Interviewer: The target is the DUF3024 domain-containing protein from Ferrovum myxofaciens: MERYPHPNEVDFKRIQKKLSERCRYRYVSPEVHSIPGGYEVRSPCCSRNIDKTGGTIDIARIEFNRESGTWQLYRKDHSHGTWCLESEFETLPLLLTVLNQDKHRKFWP

The starting nanobody, numbered sequentially along its chain, is: EVQLVESGGGVVQPGGSLRLSCVASRISYDLYAMAWYRQTPGNQRDWLATILGDTITIYADSVKGRFTVSRDNAKNTVYLQMNSLRPEDTALYYCRDHFTGYWGQGTLVTVSS

The two are predicted to dock like this:
Amino acid sequence: MERYPHPNEVDFKRIQKKLSERCRYRYVSPEVHSIPGGYEVRSPCCSRNIDKTGGTIDIARIEFNRESGTWQLYRKDHSHGTWCLESEFETLPLLLTVLNQDKHRKFWP
Amino acid sequence: EVQLVESGGGVVQPGGSLRLSCVASRISYDLYAMAWYRQTPGNQRDWLATILGDTITIYADSVKGRFTVSRDNAKNTVYLQMNSLRPEDTALYYCRDHFTGYWGQGTLVTVSS
Repeated sequence: MERYPHPNEVDFKRIQKKLSERCRYRYVSPEVHSIPGGYEVRSPCCSRNIDKTGGTIDIARIEFNRESGTWQLYRKDHSHGTWCLESEFETLPLLLTVLNQDKHRKFWP
Repeated sequence: EVQLVESGGGVVQPGGSLRLSCVASRISYDLYAMAWYRQTPGNQRDWLATILGDTITIYADSVKGRFTVSRDNAKNTVYLQMNSLRPEDTALYYCRDHFTGYWGQGTLVTVSS
């Protein structure tokens, strides 16, 4: 059996639980999706001007870099459709705290 | 171009205390996520503590309960209060801005009798 460090069930549930504690919109929950090497966070979008499909909008991508031993936080550049590395953190709880607070409004609409 | 300058290092006896300072200059934005690291020769830099905004602090297990990170936004300064120092705390100590990735030059702490 082949086991990869990410995605995995433990960290998926940690991400899901931590993001659900964000109290911005009580009836709008972010979605967490496993991807090769990590996790993607998406949120329902209420504005058709932001998301023309009327579905979900990409918020963040979370990956673990085994060489550096750090967690990488990516922001979605919606203008170019690309993921941009925002920062690296030594622990997942630190990354998730930064993502939830979003002090500079870089992630959540 | 953020410039970070650490200070407050020196020689202390085991069980002693030191307070390190990290002064930031050339700031065009709020220094939201500031951290302290240390490095011994031949090793990678070890993360010690991070302060987010004014109140949220996160510590590595090796220093939890002994080190305290704080900040004074009026002075653009982040502090590391180090108590109950041990010989294994001897290292070059750095501060870092998580978002810009800039490092200071470091300040040396030596713990010996």

All structures and binding changes here are computed predictions, not measurements.

Is H98->N likely to gain or lose affinity?

Designer: Likely to lose it. In CDR3, the binder's H98 hydrogen-bonds to the target's S87 and the backbone of E88, and rests against F89. With asparagine, no reliable binding arrangement emerges, perhaps because the ring's packing matters in this setting. The starting design remains the baseline.

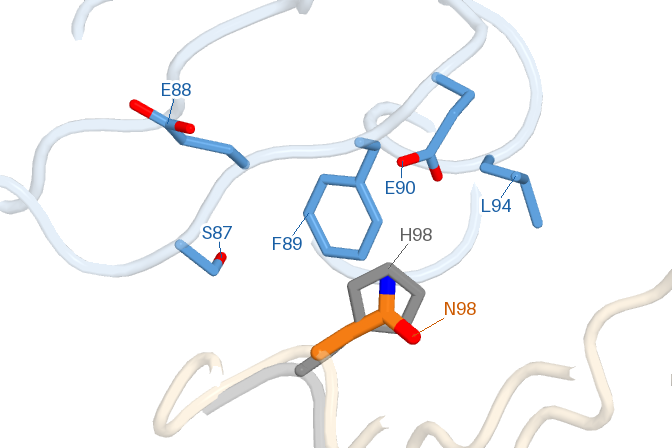
H98->N near target S87, E88 and F89, with the old side chain gray, the new one orange and target residues blue. Here and below, any dashes link polar atoms that lie close in one sampled model; the text counts only contacts that most of the models share.

Interviewer: Should T50->V + H98->N be considered a downgrade?

Designer: Yes, a large predicted downgrade, with no dependable pose. The binder's T50, in CDR2, lies against target L94. Valine keeps its shape but lacks its hydroxyl. Since H98->N alone costs less, losing that polar group may add to the damage.

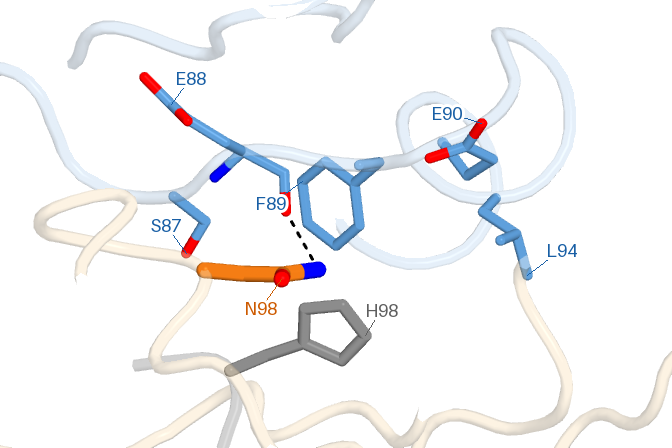
The H98->N substitution of this pair, near target S87, E88 and F89.

Interviewer: What does S28->G do to binding?

Designer: Predicted binding becomes stronger, and this is the new baseline. Neither residue at this CDR1 position makes steady contact with the target, but the binder's Y32 now also packs against target Q101. Glycine's flexibility may let the loop settle more favorably.

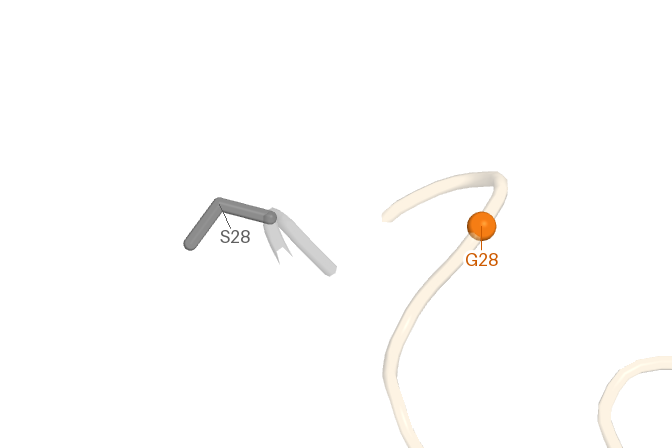
S28->G, with the old binder laid onto the new pose and no target residue close enough to draw.

Interviewer: Which binds more strongly, T50->N + I58->F or the baseline?

Designer: The baseline, by a wide predicted margin. Both original CDR2 residues touch target L94, and the variant cannot be placed with confidence. A more polar amide and a bulky ring could each disturb that fit, so neither can be blamed individually.

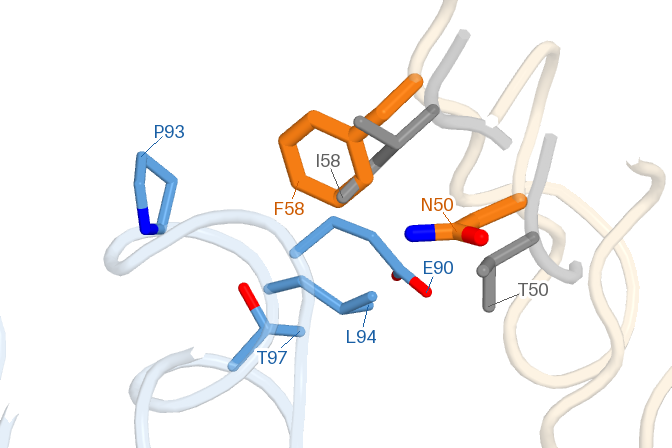
T50->N + I58->F near target E90, P93, L94 and T97.

Interviewer: Does R96->I make a weaker binder?

Designer: Yes, much weaker in the prediction, and the pose becomes uncertain. The binder's R96, at the base of CDR3, has no consistent target contact, so contacts don't explain this. It might support the loop or complement the acidic target surface nearby.

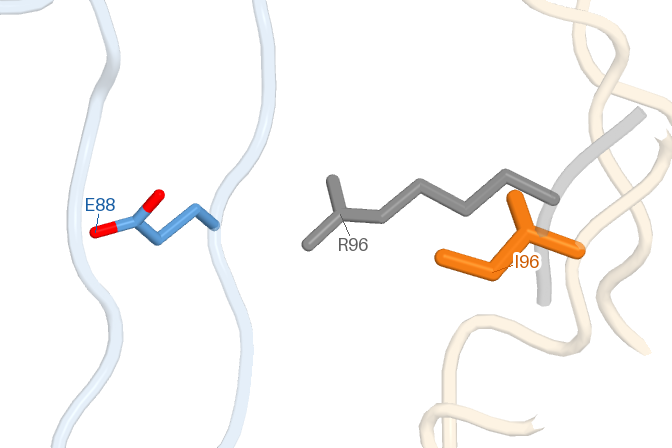
R96->I near target E88.

Interviewer: Is Y32->L + F99->Y likely to strengthen binding?

Designer: No, it probably weakens it greatly. In CDR1, Y32 hydrogen-bonds to target Q101 and packs against Q101 and K103. In CDR3, F99 lies against target E86, S87 and V98. One position loses its aromatic ring and hydroxyl while the other gains a hydroxyl, and no convincing complex results.

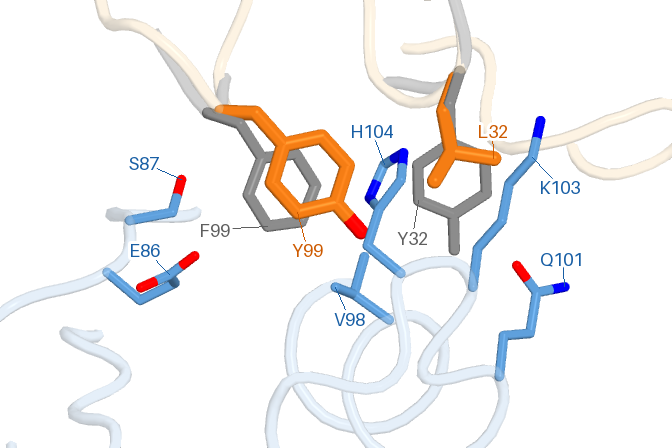
Y32->L + F99->Y laid onto the earlier pose, near target E86, S87, V98, Q101 and K103.

Interviewer: Would Y32->R + F99->Y gain or lose affinity?

Designer: It is expected to lose a great deal, again without a settled pose. Arginine can hydrogen-bond, but it would bring a positive charge near target K103. Both pairs also alter the binder's Y32, so neither reveals what F99->Y does alone.

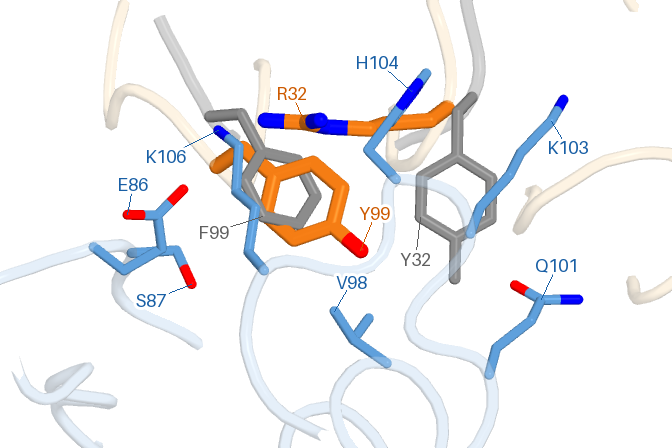
Y32->R + F99->Y near target E86, S87, V98, Q101 and K103.

Interviewer: Is F99->V a downgrade from the baseline?

Designer: Yes, a steep one in the model, leaving the binding position unresolved. Valine is hydrophobic but probably too short to do what phenylalanine does, spanning from the target's strand at E86 and S87 to its helix at V98.

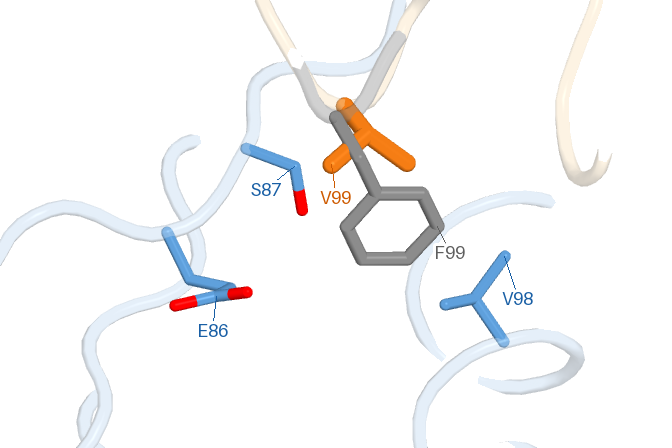
F99->V near target E86, S87 and V98.

Interviewer: What is the consequence of Y32->L alone?

Designer: Computed binding becomes far weaker, with no trustworthy pose, so this substitution is damaging even without F99->Y. Leucine cannot make tyrosine's hydrogen bond to target Q101 and offers no flat face to K103.

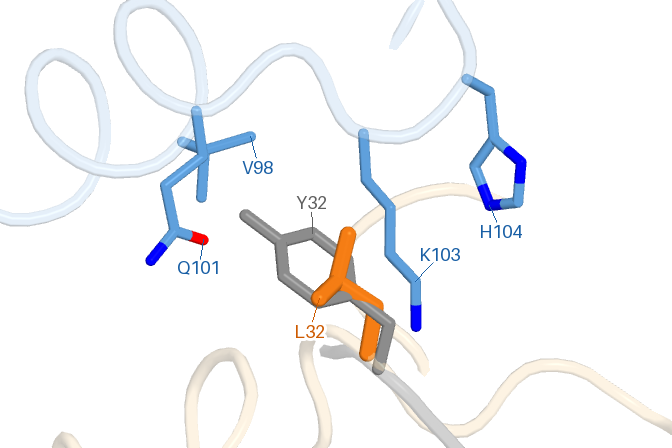
Y32->L near target V98, Q101 and K103.

Interviewer: How does Y32->I rank against the baseline?

Designer: The baseline is predicted to bind far more strongly, and the variant has no clear placement. Isoleucine branches closer to the backbone than leucine but fares similarly, suggesting that hydrophobicity alone is not enough beside target Q101 and K103.

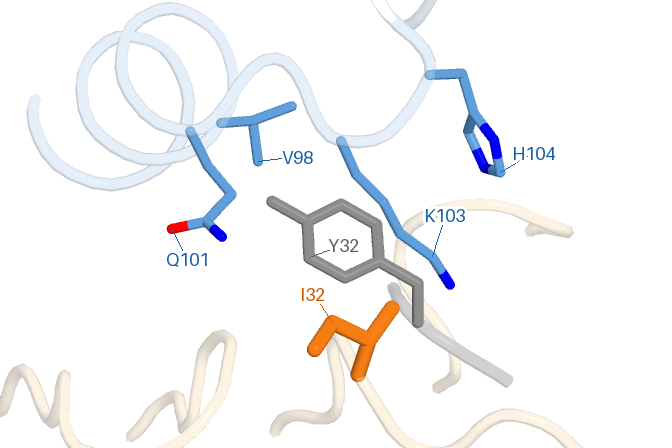
Y32->I near target V98, Q101 and K103.

Interviewer: Does H98->L weaken the binder?

Designer: Yes, the predicted loss is large, and the model cannot settle on a complex. Leucine could in principle pack against target F89, but its side chain cannot hydrogen-bond. That probably suits the exposed backbone around target E88 poorly.

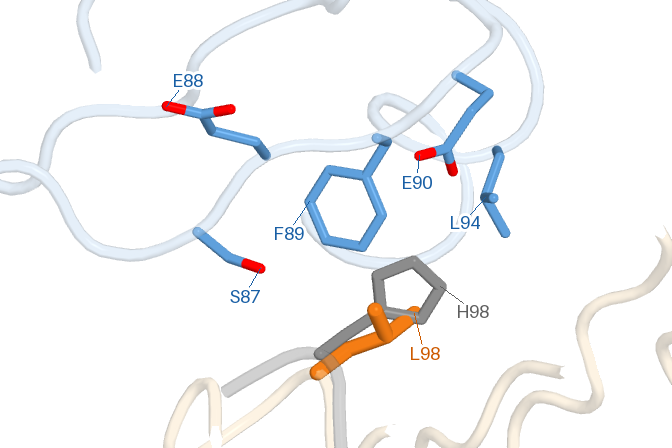
H98->L laid onto the earlier pose, near target S87, E88 and F89.

Interviewer: Is F99->H likely to improve binding?

Designer: No, it probably weakens it sharply, and no firm pose remains. Histidine keeps a ring, but a smaller, more polar one. Together with the valine result, this suggests that the patch around target S87 and V98 needs both size and nonpolar surface.

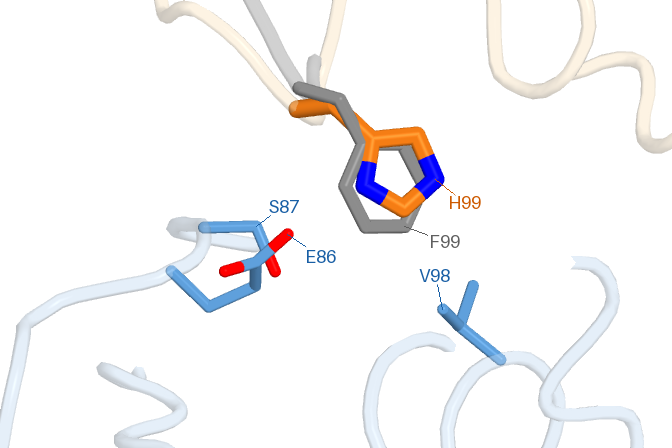
F99->H near target E86, S87 and V98.

Interviewer: Should Y32->A gain or lose affinity?

Designer: It should lose heavily, according to the prediction, which finds no credible arrangement. A lone methyl group presumably leaves a gap where tyrosine meets target Q101 and K103, and it cannot replace the hydrogen bond.

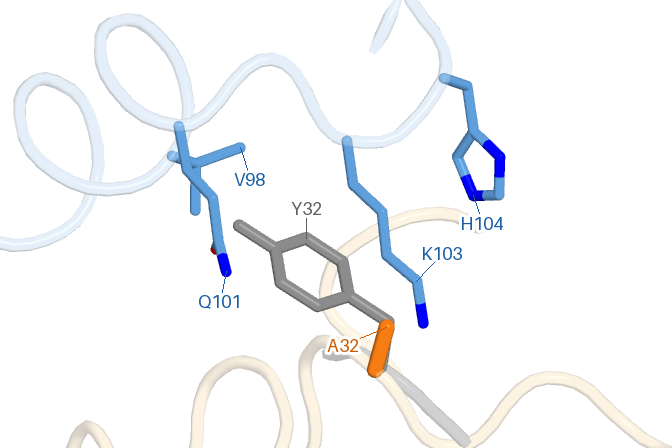
Y32->A near target V98, Q101 and K103.

Interviewer: Would you call I58->E a downgrade?

Designer: No, a large predicted upgrade, and it joins S28->G in the baseline. The binder's I58 touches only target L94. Glutamate keeps that contact, packs against T91 and hydrogen-bonds to it. Its carbon stem seems to serve the leucine while its tip finds a polar partner. The gain comes despite the binder's H98 losing its backbone hydrogen bond to target S87.

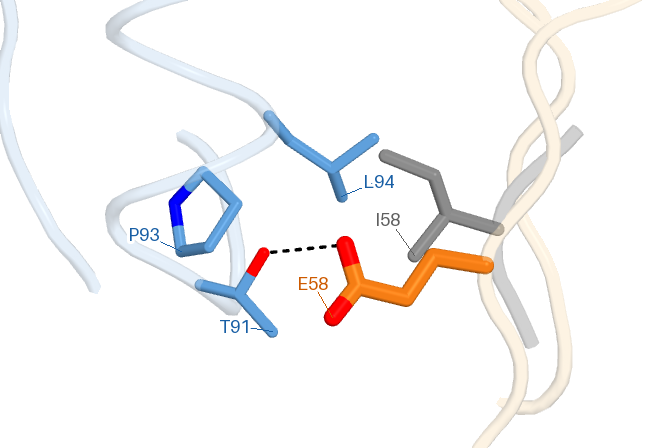
I58->E near target T91, P93 and L94.

Interviewer: What effect does L52->V + H98->N have?

Designer: Binding is predicted to strengthen, so both are carried forward. In CDR2, L52 touches target L94, T97 and V98, whereas valine touches only V98. N98 retains histidine's contacts with target F89 and the E88 backbone, adding a backbone-to-backbone hydrogen bond with E88 and a hydrogen bond to E90. The binder's T50 also gains a hydrogen bond to E90, while its Y32 stops packing against Q101.

H98->N alone scores as a loss in the starting design, so context evidently matters. The smaller valine may let the binder sit differently, but S28->G and I58->E are also present now, and neither new substitution can take sole credit.

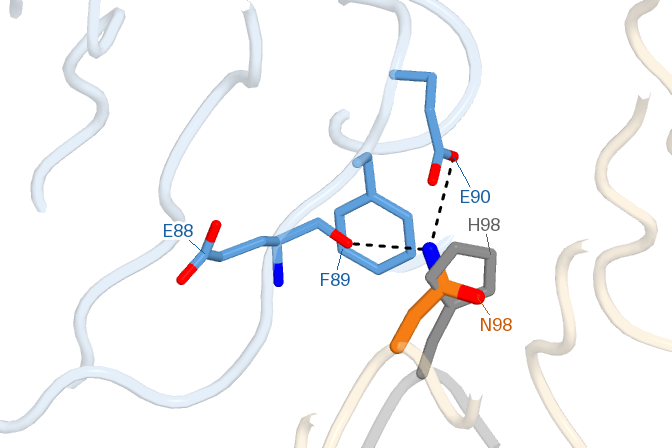
The H98->N substitution of this pair, near target E88, F89 and E90.

Interviewer: Which is stronger, V52->Y or the baseline?

Designer: The baseline appears far stronger, and the variant's placement is uncertain. Valine fits against V98 on the target's helix. Leucine is also accommodated here in earlier designs, but tyrosine's long, rigid side chain probably crowds the space.

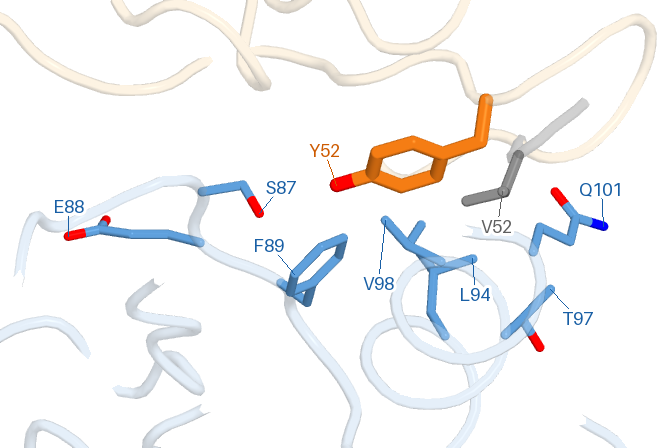
V52->Y near target F89, L94, T97 and V98.

Interviewer: Does I56->V give a weaker binder?

Designer: Not weaker, just about equivalent in the prediction. Both residues pack against target T97 from CDR2, so isoleucine's extra carbon seems to contribute little. The baseline keeps I56.

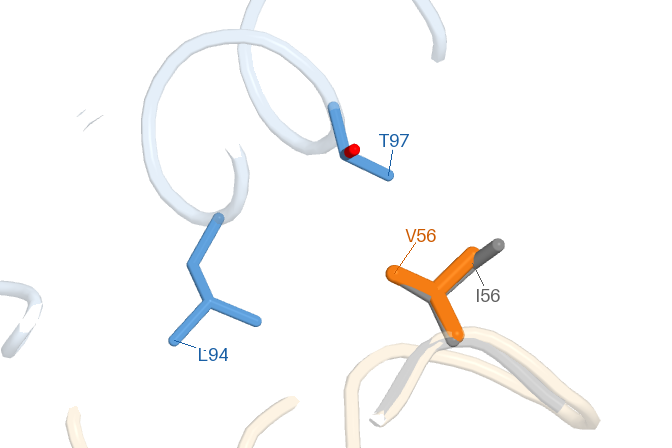
I56->V near target L94 and T97.

Interviewer: Is N98->S likely to strengthen binding?

Designer: No, it is probably neutral, and N98 stays. Serine keeps the backbone-to-backbone hydrogen bond with target E88 and the packing on F89, while dropping the other bond to E88 and the one to E90. The backbone pairing may therefore matter more than those extra bonds.

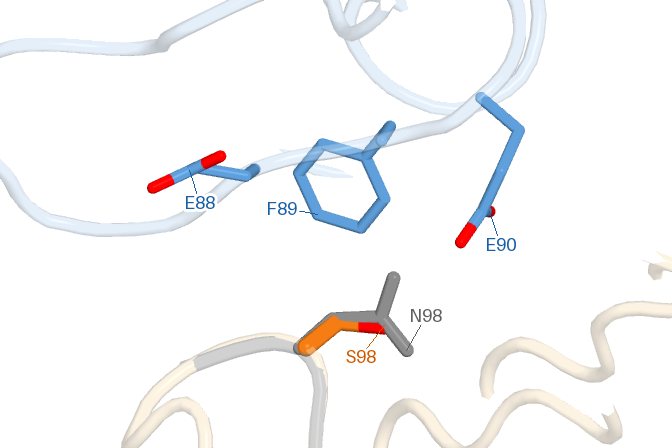
N98->S near target E88, F89 and E90.

Interviewer: Is Y32->T likely to gain or lose affinity?

Designer: Likely to lose a lot. Threonine packs against and hydrogen-bonds to target K103, and the binder's A33 gains a contact with F89. However, tyrosine's packing on V98 and hydrogen bond to Q101 disappear. A hydroxyl apparently isn't enough without the ring's reach.

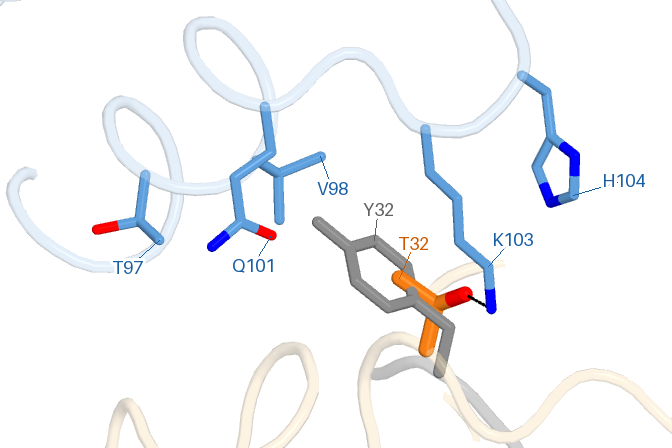
Y32->T near target V98, Q101 and K103.

Interviewer: Which design is best overall?

Designer: The one carrying S28->G + L52->V + I58->E + H98->N. It has a confidently modelled interface and is predicted to bind far better than the start: EVQLVESGGGVVQPGGSLRLSCVASRIGYDLYAMAWYRQTPGNQRDWLATIVGDTITEYADSVKGRFTVSRDNAKNTVYLQMNSLRPEDTALYYCRDNFTGYWGQGTLVTVSS

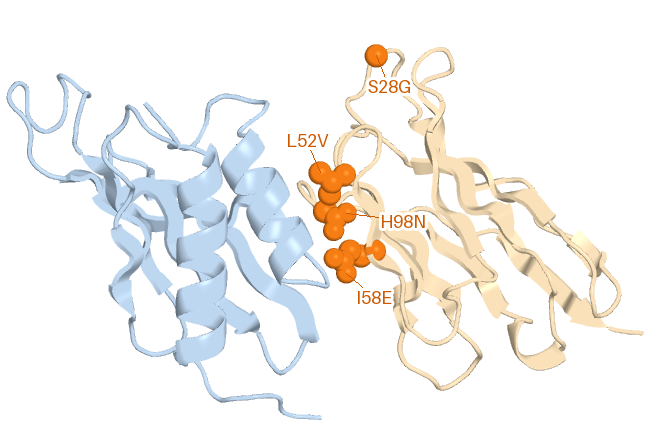
The final complex, with the target pale blue, the binder pale orange and side chains that differ from the start as orange spheres.

Interviewer: What does this target want from a binder?

Designer: The predictions favor two aromatic anchors. The binder's Y32 reaches target V98, Q101 and K103, and its F99 covers E86, S87 and V98. At binder position 98, they favor a small polar residue, asparagine or serine in the final context, whose backbone pairs with target E88.

Along the target's helix, they favor modest side chains: T50 against L94, V52 against V98, and isoleucine or valine at 56 against T97. Glutamate is preferred at binder position 58, packing on target T91 and L94, although its hydrogen bond to T91 is absent from the final model. Target E90 takes hydrogen bonds from the binder's Y37, T50 and N98.

The binder's D30 forms a salt bridge with target K103, and its W47 packs on E90 and T91, but neither they nor Y37 are tested by substitution. G28 and R96 are favored despite making no steady contact.

The predictions argue against replacing either aromatic anchor, putting a bulky ring at 52, or placing an aliphatic residue at 96 or 98.